Designing a minibinder against an allene oxide cyclase barrel-like domain

The target is an allene oxide cyclase barrel-like domain-containing protein from Sporomusaceae.

Target sequence: MVNKSPAAAQTLQFEVTNYIVSSEWLPVEDEDGHVLGVQKREGNAVFTNRENAKYSFVGAFDVPYGRDGIANGYTKLDFADGSVIMLAWTSALPWVDGQLPSNKGQGTIIKGTGRFEGIRGTSVFSGRQLKPASQDPKFTAVANVTLTYTLP

Starting binder, the first reference: RYAFFSAESFVLILKQIVRNTFPPDDPEAQRMLALLDDALDEIEGSDNEDAIFRRANRAFMAFYRRKRQ

Computed backbone of the complex, before any changes:
Amino acid sequence: MVNKSPAAAQTLQFEVTNYIVSSEWLPVEDEDGHVLGVQKREGNAVFTNRENAKYSFVGAFDVPYGRDGIANGYTKLDFADGSVIMLAWTSALPWVDGQLPSNKGQGTIIKGTGRFEGIRGTSVFSGRQLKPASQDPKFTAVANVTLTYTLP
Amino acid sequence: RYAFFSAESFVLILKQIVRNTFPPDDPEAQRMLALLDDALDEIEGSDNEDAIFRRANRAFMAFYRRKRQ
């Protein structure tokens, strides 16, 4: 084949209620209230096309008390047919007095299997915590994610 | 007041550091956990949670540094 048409861009959107399943933290000791940690979270991603996928992530969190933090991590989506999408992402963690926590970020699709073999693309996402931490030790949050991608 | 990383969430993180770093039968670690629980209670009834957190965090850091030696 001499020329190949570009693959058409596709979009998937999902919402996921997710919660911490494990975390570990260390004080950085450079200023009062600075911690560095890792979290694993899980949930069920519900897509706008009504499909579901098992959602899990592991992220590294750099959080100074009273100031904006940053996180970086990886998300896995496990679909019912055994197909997988892996994402690598970066998220801002704004510190806003008087508001429930939110986050906003973007990522890259780094791997796909099954019906997603050869997938390439990006993600944008936002999330918010549903309850005060003292009332919900799993830090349950809801996130909305848009994937924009191509398949070969 | 509620942030993904608020005064409350930071105190909960400090509790997790204590639990993960020291044996559960360590009486000093248990006293630190109790101090952090008192701080959580105090934050819930206060309009100055920043001061409460910073006081608890100083106690935690003194404990943490002492125990590592």
């Amino acid at each position: 084949m001499v020329n190949k048409s570009p693959a058409a861009a596709q979009t998937l959107q999902f919402e996921v209620t997710n919660y911490i399943v494990s975390s570990e933290w260390l004080p950085v000791e450079d200023e009062d209230g600075h911690v560095l940690g890792v979290q694993k979270r899980e949930g069920n991603a519900v897509f706008t096309n009504r499909e579901n996928a098992k959602y899990s992530f592991v992220g590294a969190f750099d959080v100074p008390y009273g100031r904006d933090g940053i996180a970086n991590g990886y998300t896995k989506l496990d679909f019912a047919d055994g197909s997988v999408i892996m994402l690598a992402w970066t998220s801002a963690l704004p510190w806003v007095d008087g508001q429930l926590p939110s986050n906003k970020g973007q990522g890259t699709i780094i791997k796909g299997t099954g019906r997603f073999e050869g997938i390439r693309g990006t993600s944008v996402f936002s999330g918010r915590q549903l309850k005060p931490a003292s009332q919900d030790p799993k830090f349950t949050a809801v996130a909305n994610v848009t994937l924009t991608y191509t398949l070969p | 007041r509620y942030a993904f990383f608020s005064a409350e969430s930071f105190v909960l993180i400090l509790k997790q550091i204590v639990r993960n770093t020291f044996p559960p039968d360590d009486p000093e670690a248990q006293r630190m956990l109790a101090l952090l629980d008192d701080a959580l209670d105090e934050i819930e009834g206060s309009d100055n949670e920043d001061a409460i957190f910073r006081r608890a965090n100083r106690a935690f850091m003194a404990f943490y540094r002492r125990k590592r030696q």

All structures and binding outcomes here are computed predictions, and none has been measured.

The first mutant is S9A+I17K+N20L+D50G. In the reference, S9 rests on target F139, I17 lies against target W25, L26 and P27, N20 grazes target S23 and E24, and D50 hydrogen-bonds to target Y65. Predicted binding is reduced, and the binder has no reliable placement. A charged lysine probably suits the nonpolar patch under I17 poorly, though glycine could also loosen the third helix.

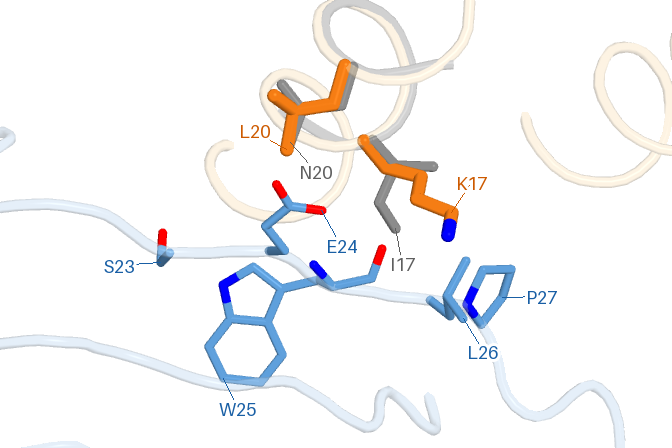
Binder edits I17K and N20L are overlaid on the reference pose near target W25, L26 and P27, with old side chains gray, new ones orange and target residues blue. Dashes in these pictures mark polar contacts in a single prediction; the text counts only contacts that most of the models share.

F5Q+S6T+F53L+R54N alters both the N-terminal loop and the third helix. F5 sits among target W25, F61, V63, L93 and W95, while S6 only brushes target Y65 and W95. F53 touches target G33 and Y65, and R54 also leans on that tyrosine. The mutant is predicted to impair binding, and its position is uncertain. Removing two aromatic rings at once may cost too much nonpolar contact.

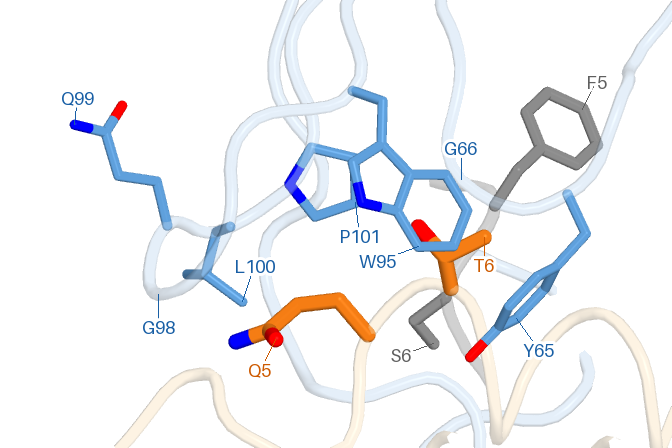
Binder edits F5Q and S6T are overlaid on the reference pose near target Y65, W95 and L100.

In M61R+R65Y, the edits replace a methionine lying on target P27 and E29 and an arginine that forms a salt bridge with that same glutamate. Predicted binding is reduced, with no dependable pose. Moving the positive charge one helical turn apparently does not make up for losing the original pairing and the methionine's packing.

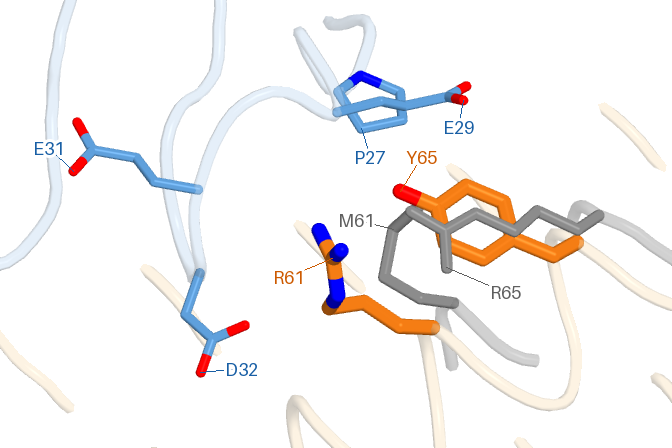
Binder edits M61R and R65Y are shown with target P27, E29, E31 and D32.

Next comes F4Y+A7V+D50L+R54N. F4 contacts target R41, F61 and P101, and A7, D50 and R54 all gather around target Y65. This combination is predicted to impair binding and yields no trustworthy complex. Reshaping so much of the tyrosine's surroundings may spoil its fit, although the hydroxyl added at binder position 4 could also contribute.

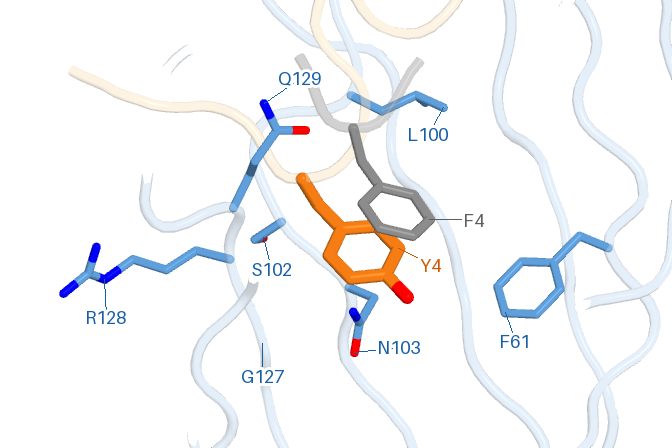
Binder edit F4Y is shown with target F61, L100, N103 and Q129.

Y2F+Q16E+D50S+N57D makes fairly conservative substitutions. Y2 pairs its backbone with target L100 and touches target P132, Q16 hydrogen-bonds to the side chain and backbone of target S23, D50 bonds to target Y65, and N57 skims target D32 and G33. Predicted binding is improved, and this mutant becomes the reference. E16 keeps a hydrogen bond to target S23, and S50 still packs against target Y65. D57 gains a hydrogen bond to the backbone of target G33, despite the like charge of target D32 nearby. F2 has no stable contact, and R1 leaves target G98. The new backbone bond may help, but the contacts do not clearly explain the gain.

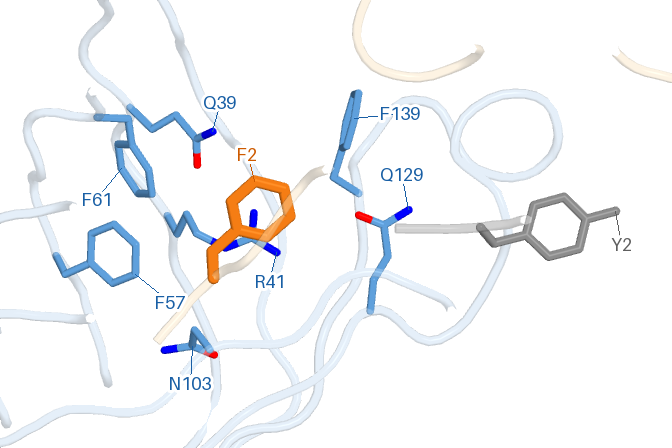
Binder edit Y2F is shown near target R41, F61 and F139, with the old binder overlaid on the new pose.

F53I+R68K changes the phenylalanine against target G33 and Y65, along with an arginine that now forms a salt bridge to target E29. Predicted binding is sharply reduced, and the binder finds no settled position. Lysine preserves the charge, so suspicion falls more on isoleucine, which lacks a flat ring to lay against the tyrosine. Neither edit is tested alone, however.

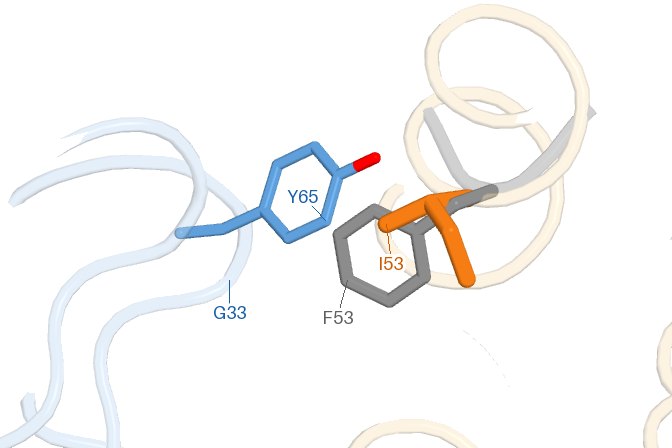
Binder edit F53I is shown with target G33 and Y65.

The mutant R1Q+F10A+I17M+F53N involves an R1 with no lasting contact and an F10 nestled among target G33, V35, V63, P64, Y65 and W95. I17 covers target W25 through P27, and F53 adjoins target Y65. These edits are predicted to impair binding severely, leaving the pose unresolved. Alanine and asparagine probably leave unfilled much of the space that the two phenylalanines occupy.

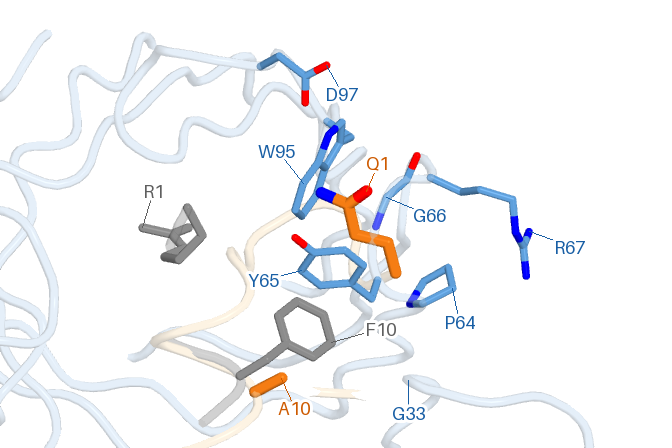
Binder edits R1Q and F10A are overlaid on the reference pose near target P64, Y65 and W95.

F4M+F5Q+F10Y+E16I follows. In the current reference, F4 touches target F139, F5 touches target V63 and L93, F10 fills the site beside target P64, and E16 bonds to target S23. Predicted binding is reduced, and no convincing arrangement emerges. Isoleucine cannot make the side-chain hydrogen bond, and tyrosine brings a hydroxyl into largely nonpolar surroundings. Either could matter, as could the loop edits.

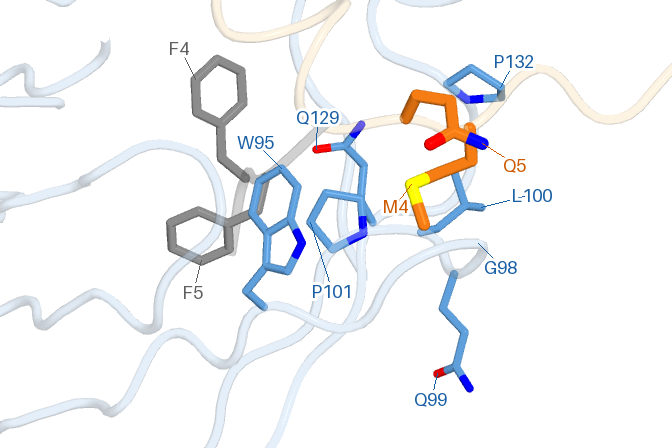
Binder edits F5Q and F4M are overlaid on the reference pose near target W95, L100 and P101.

With F5Y+N20H+M61R+Y64N, the edits reach F5 on target V63 and L93, N20 at the fringe of target S23 and E24, M61 on target E29, and Y64 on target P27. Predicted binding is greatly reduced, without a credible pose. Aromatic rings stack well on proline, so losing Y64 is a plausible cause. M61R also recurs from an earlier unfavorable mutant.

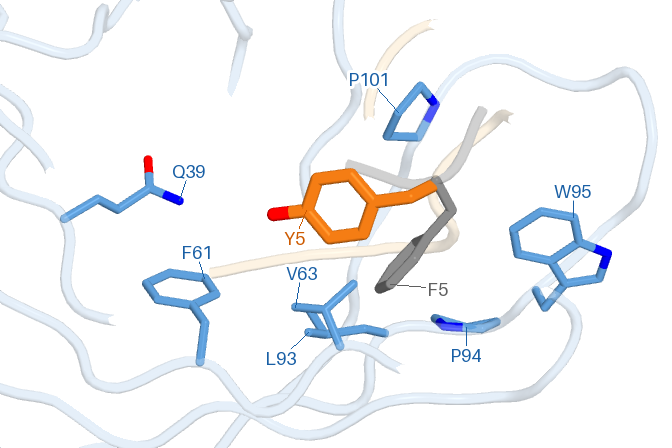
Binder edit F5Y is shown with target F61, V63, L93 and W95.

A7R+M61F enlarges an alanine tucked against target Y65 and puts a ring in place of the methionine beside target E29. The pair is predicted to impair binding strongly, and the binder's location becomes uncertain. Arginine may be too large for the alanine's space, and a rigid phenylalanine may fit less readily than a flexible methionine.

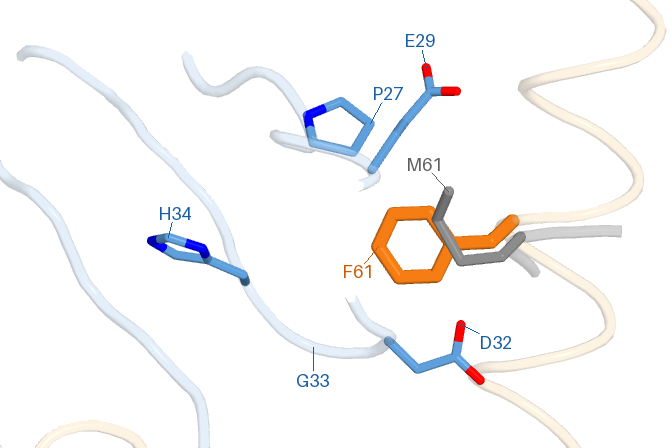
Binder edit M61F is shown with target P27, E29 and D32.

In E8P+L12K+R54M+R58M, E8 starts out hydrogen-bonded to target S134 and L12 rests on target A133. R54 bonds to the backbone of target D32 and lies along target Y65, while R58 is only marginally in touch with that aspartate. A large reduction in binding is predicted, with no reliable docking. Proline and methionine cannot supply the original side-chain hydrogen bonds, and losing both arginines probably makes this face less suited to the target's acidic loop.

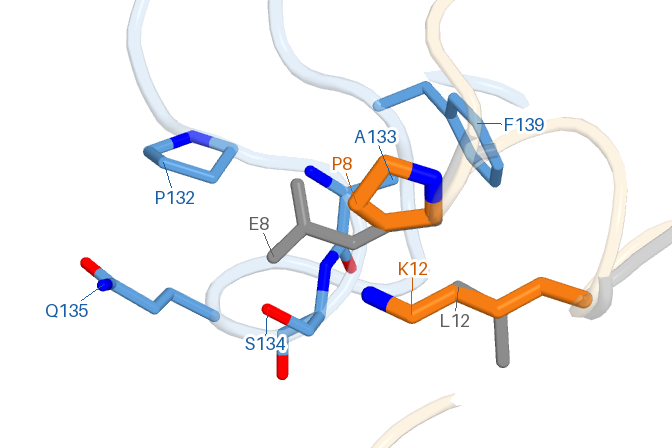
Binder edits E8P and L12K are overlaid on the reference pose near target A133, S134 and F139.

A7P+N20L+E49L+R65P replaces A7 against target Y65, N20 and E49 at the margins of target S23 and Y65 respectively, and R65 in its salt bridge with target E29. Predicted binding is again much reduced, and the pose is undetermined. Proline lacks the backbone hydrogen that a helix needs, so local distortion may compound the loss of the salt bridge.

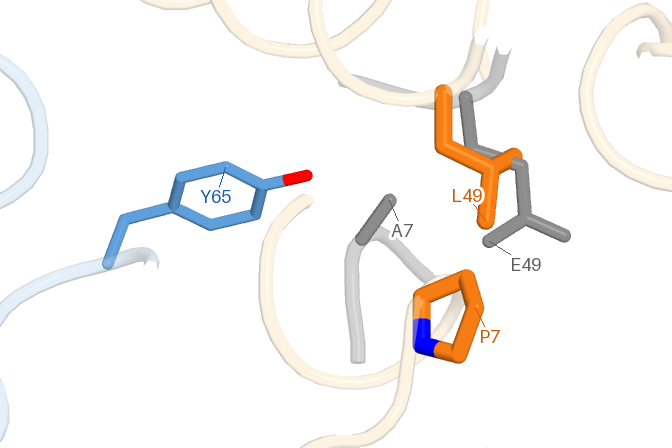
Binder edits A7P and E49L are overlaid on the reference pose beside target Y65.

R1Y+F5E confines itself to the N-terminal loop, where R1 has no persistent partner and F5 contacts target V63 and L93. It is predicted to improve binding and takes over as the reference. Y1 reaches a hydrophobic cluster of target F57, W89, F125 and V145, and its backbone hydrogen-bonds to target R41. E5 lies against target V63 and W95. The new aromatic anchor likely accounts for the gain, though the edits are not separated. The result also shows that the design can tolerate a polar residue at position 5, so F5Q need not explain the earlier losses.

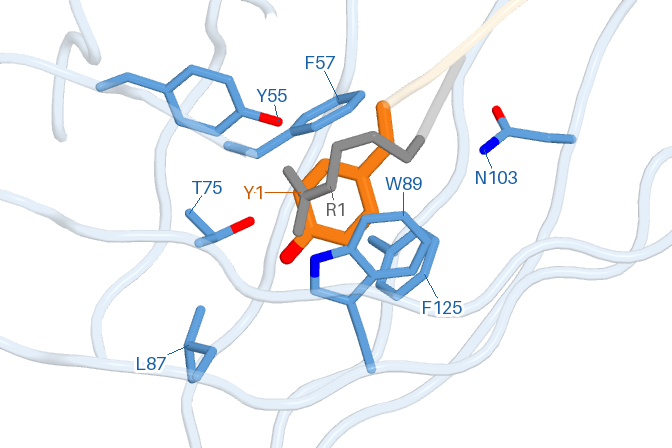
Binder edit R1Y is shown with target F57, W89 and F125.

The mutant Y1E+E5F+S6N+R31Q revisits both positions, with Y1 in its hydrophobic cluster and E5 against target V63 and W95. S6 barely reaches target Y65 and W95, and R31, on the second helix, has no steady contact. Predicted binding is greatly improved, making this the new reference.

The pose shifts, and E1 merely grazes target R128. The restored F5 packs against target W25, F61, V63 and L100 and pairs its backbone with that leucine. F2 gains target Q129, L130 and K131. F4 and S9 leave target F139, and F4 now also pairs with the backbone of target L100. N6 stays peripheral, and Q31 has no stable partner. The gain probably comes from reseating the whole loop, perhaps because a charged first residue no longer favors the hydrophobic cluster.

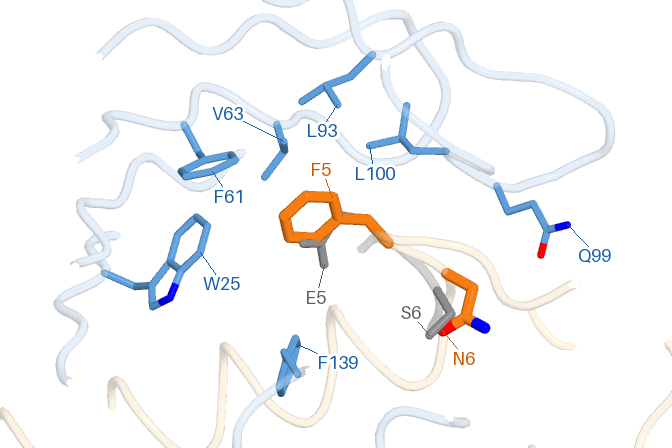
Binder edits E5F and S6N are shown with target W25, F61, V63 and L100.

A3Q+F10Y+F60L+M61K acts on A3 beside target Q99, F10 against target V35, V63, P64 and Y65, F60 on target P27, and M61 on target E29. Predicted binding is heavily reduced, with no well-defined pose. This is another loss involving F10Y, and another involving a positive charge at position 61. Both may fit poorly, and leucine may also cover the proline less well than phenylalanine.

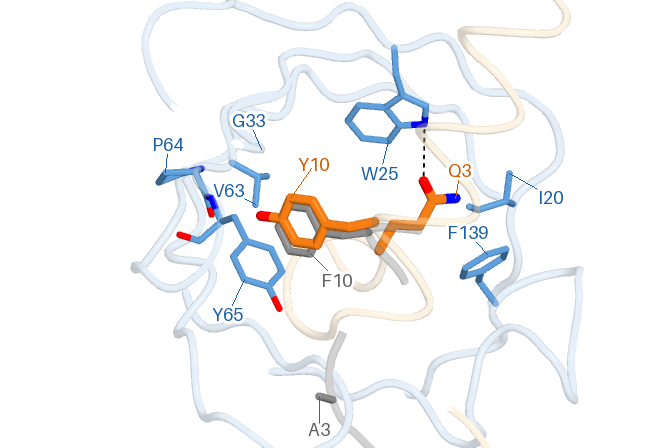
Binder edits F10Y and A3Q are shown with target W25, V63, P64 and Y65.

In A3Y+F4Y+E16Q+D57W, the outgoing A3 touches target Q99. F4 pairs with the backbone of target L100 and fits among target S102, N103, G127, R128, Q129 and A141. E16 hydrogen-bonds to target S23 and W25, and D57 to the backbone of target G33. The mutant is predicted to impair binding substantially.

In the shifted pose, Y4 hardly touches target P101 and Q129, Y3 lies on target Q129, and F2 loses its hold on target Q129 through K131. Q16 bonds to target S23 but no longer to W25. W57 spreads over target P27, D32, G33 and V35, while R58 and R65 gain salt bridges to target D32 and E29. These additions apparently cannot offset displacing the loop, which the hydroxyl of Y4 or the bulk of Y3 may cause.

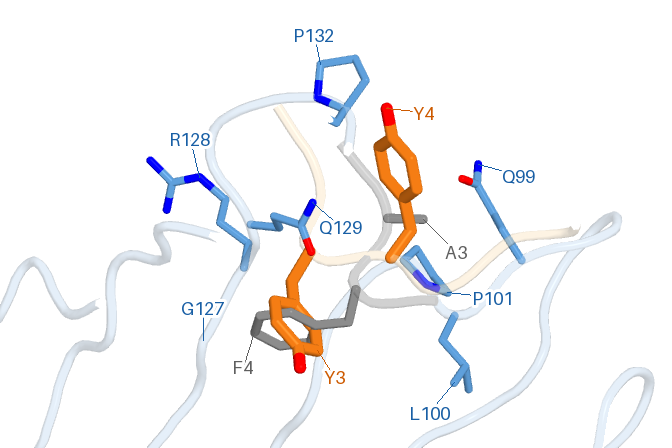
Binder edits F4Y and A3Y are shown with target Q99, L100, P101 and Q129.

The best design carries R1E+Y2F+S6N+Q16E+R31Q+D50S+N57D relative to the start. Its predicted binding is greatly improved, and its interface is modelled with confidence.

Final binder: EFAFFNAESFVLILKEIVRNTFPPDDPEAQQMLALLDDALDEIEGSDNESAIFRRADRAFMAFYRRKRQ

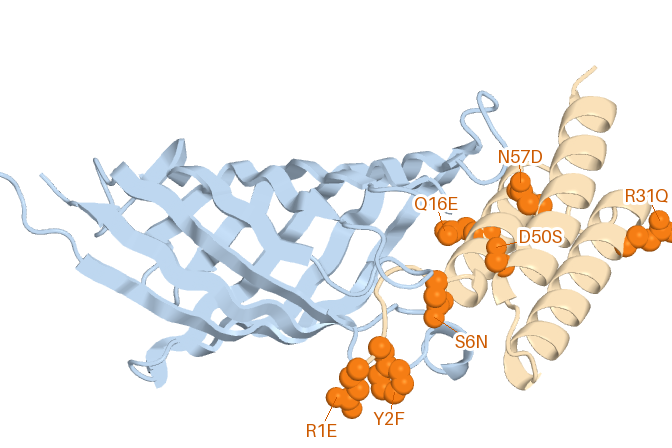
The final complex is shown with the target pale blue, the binder pale orange and side chains that differ from the start as orange spheres.

The predictions favor an N-terminal loop with phenylalanines at binder positions 2, 4 and 5. F2 lies along target Q129 through P132, F4 sits by target N103 and G127, and F5 meets target W25, F61 and V63. Both F4 and F5 pair with the backbone of target L100. On the first helix, the favored pattern is nonpolar F10, L12, I13 and I17, with E8 hydrogen-bonding to target S134 and E16 to target S23 and W25. Around target Y65, it is small A7 and S50 together with aromatic F53 and the long side chain of R54. Farther along the third helix, D57 accepts a backbone hydrogen bond from target G33, F60 and Y64 cover target P27, and M61 lies against target E29.

The predictions weigh against tyrosine at binder position 4 or 10, larger residues at 7, loss of the ring at 53, replacement of M61, and prolines in the contacting helices. Every mutant combines several edits, so these preferences are inferences about individual positions. Additional salt bridges or a new aromatic anchor appear to be worth less to predicted binding than a well-seated N-terminal loop.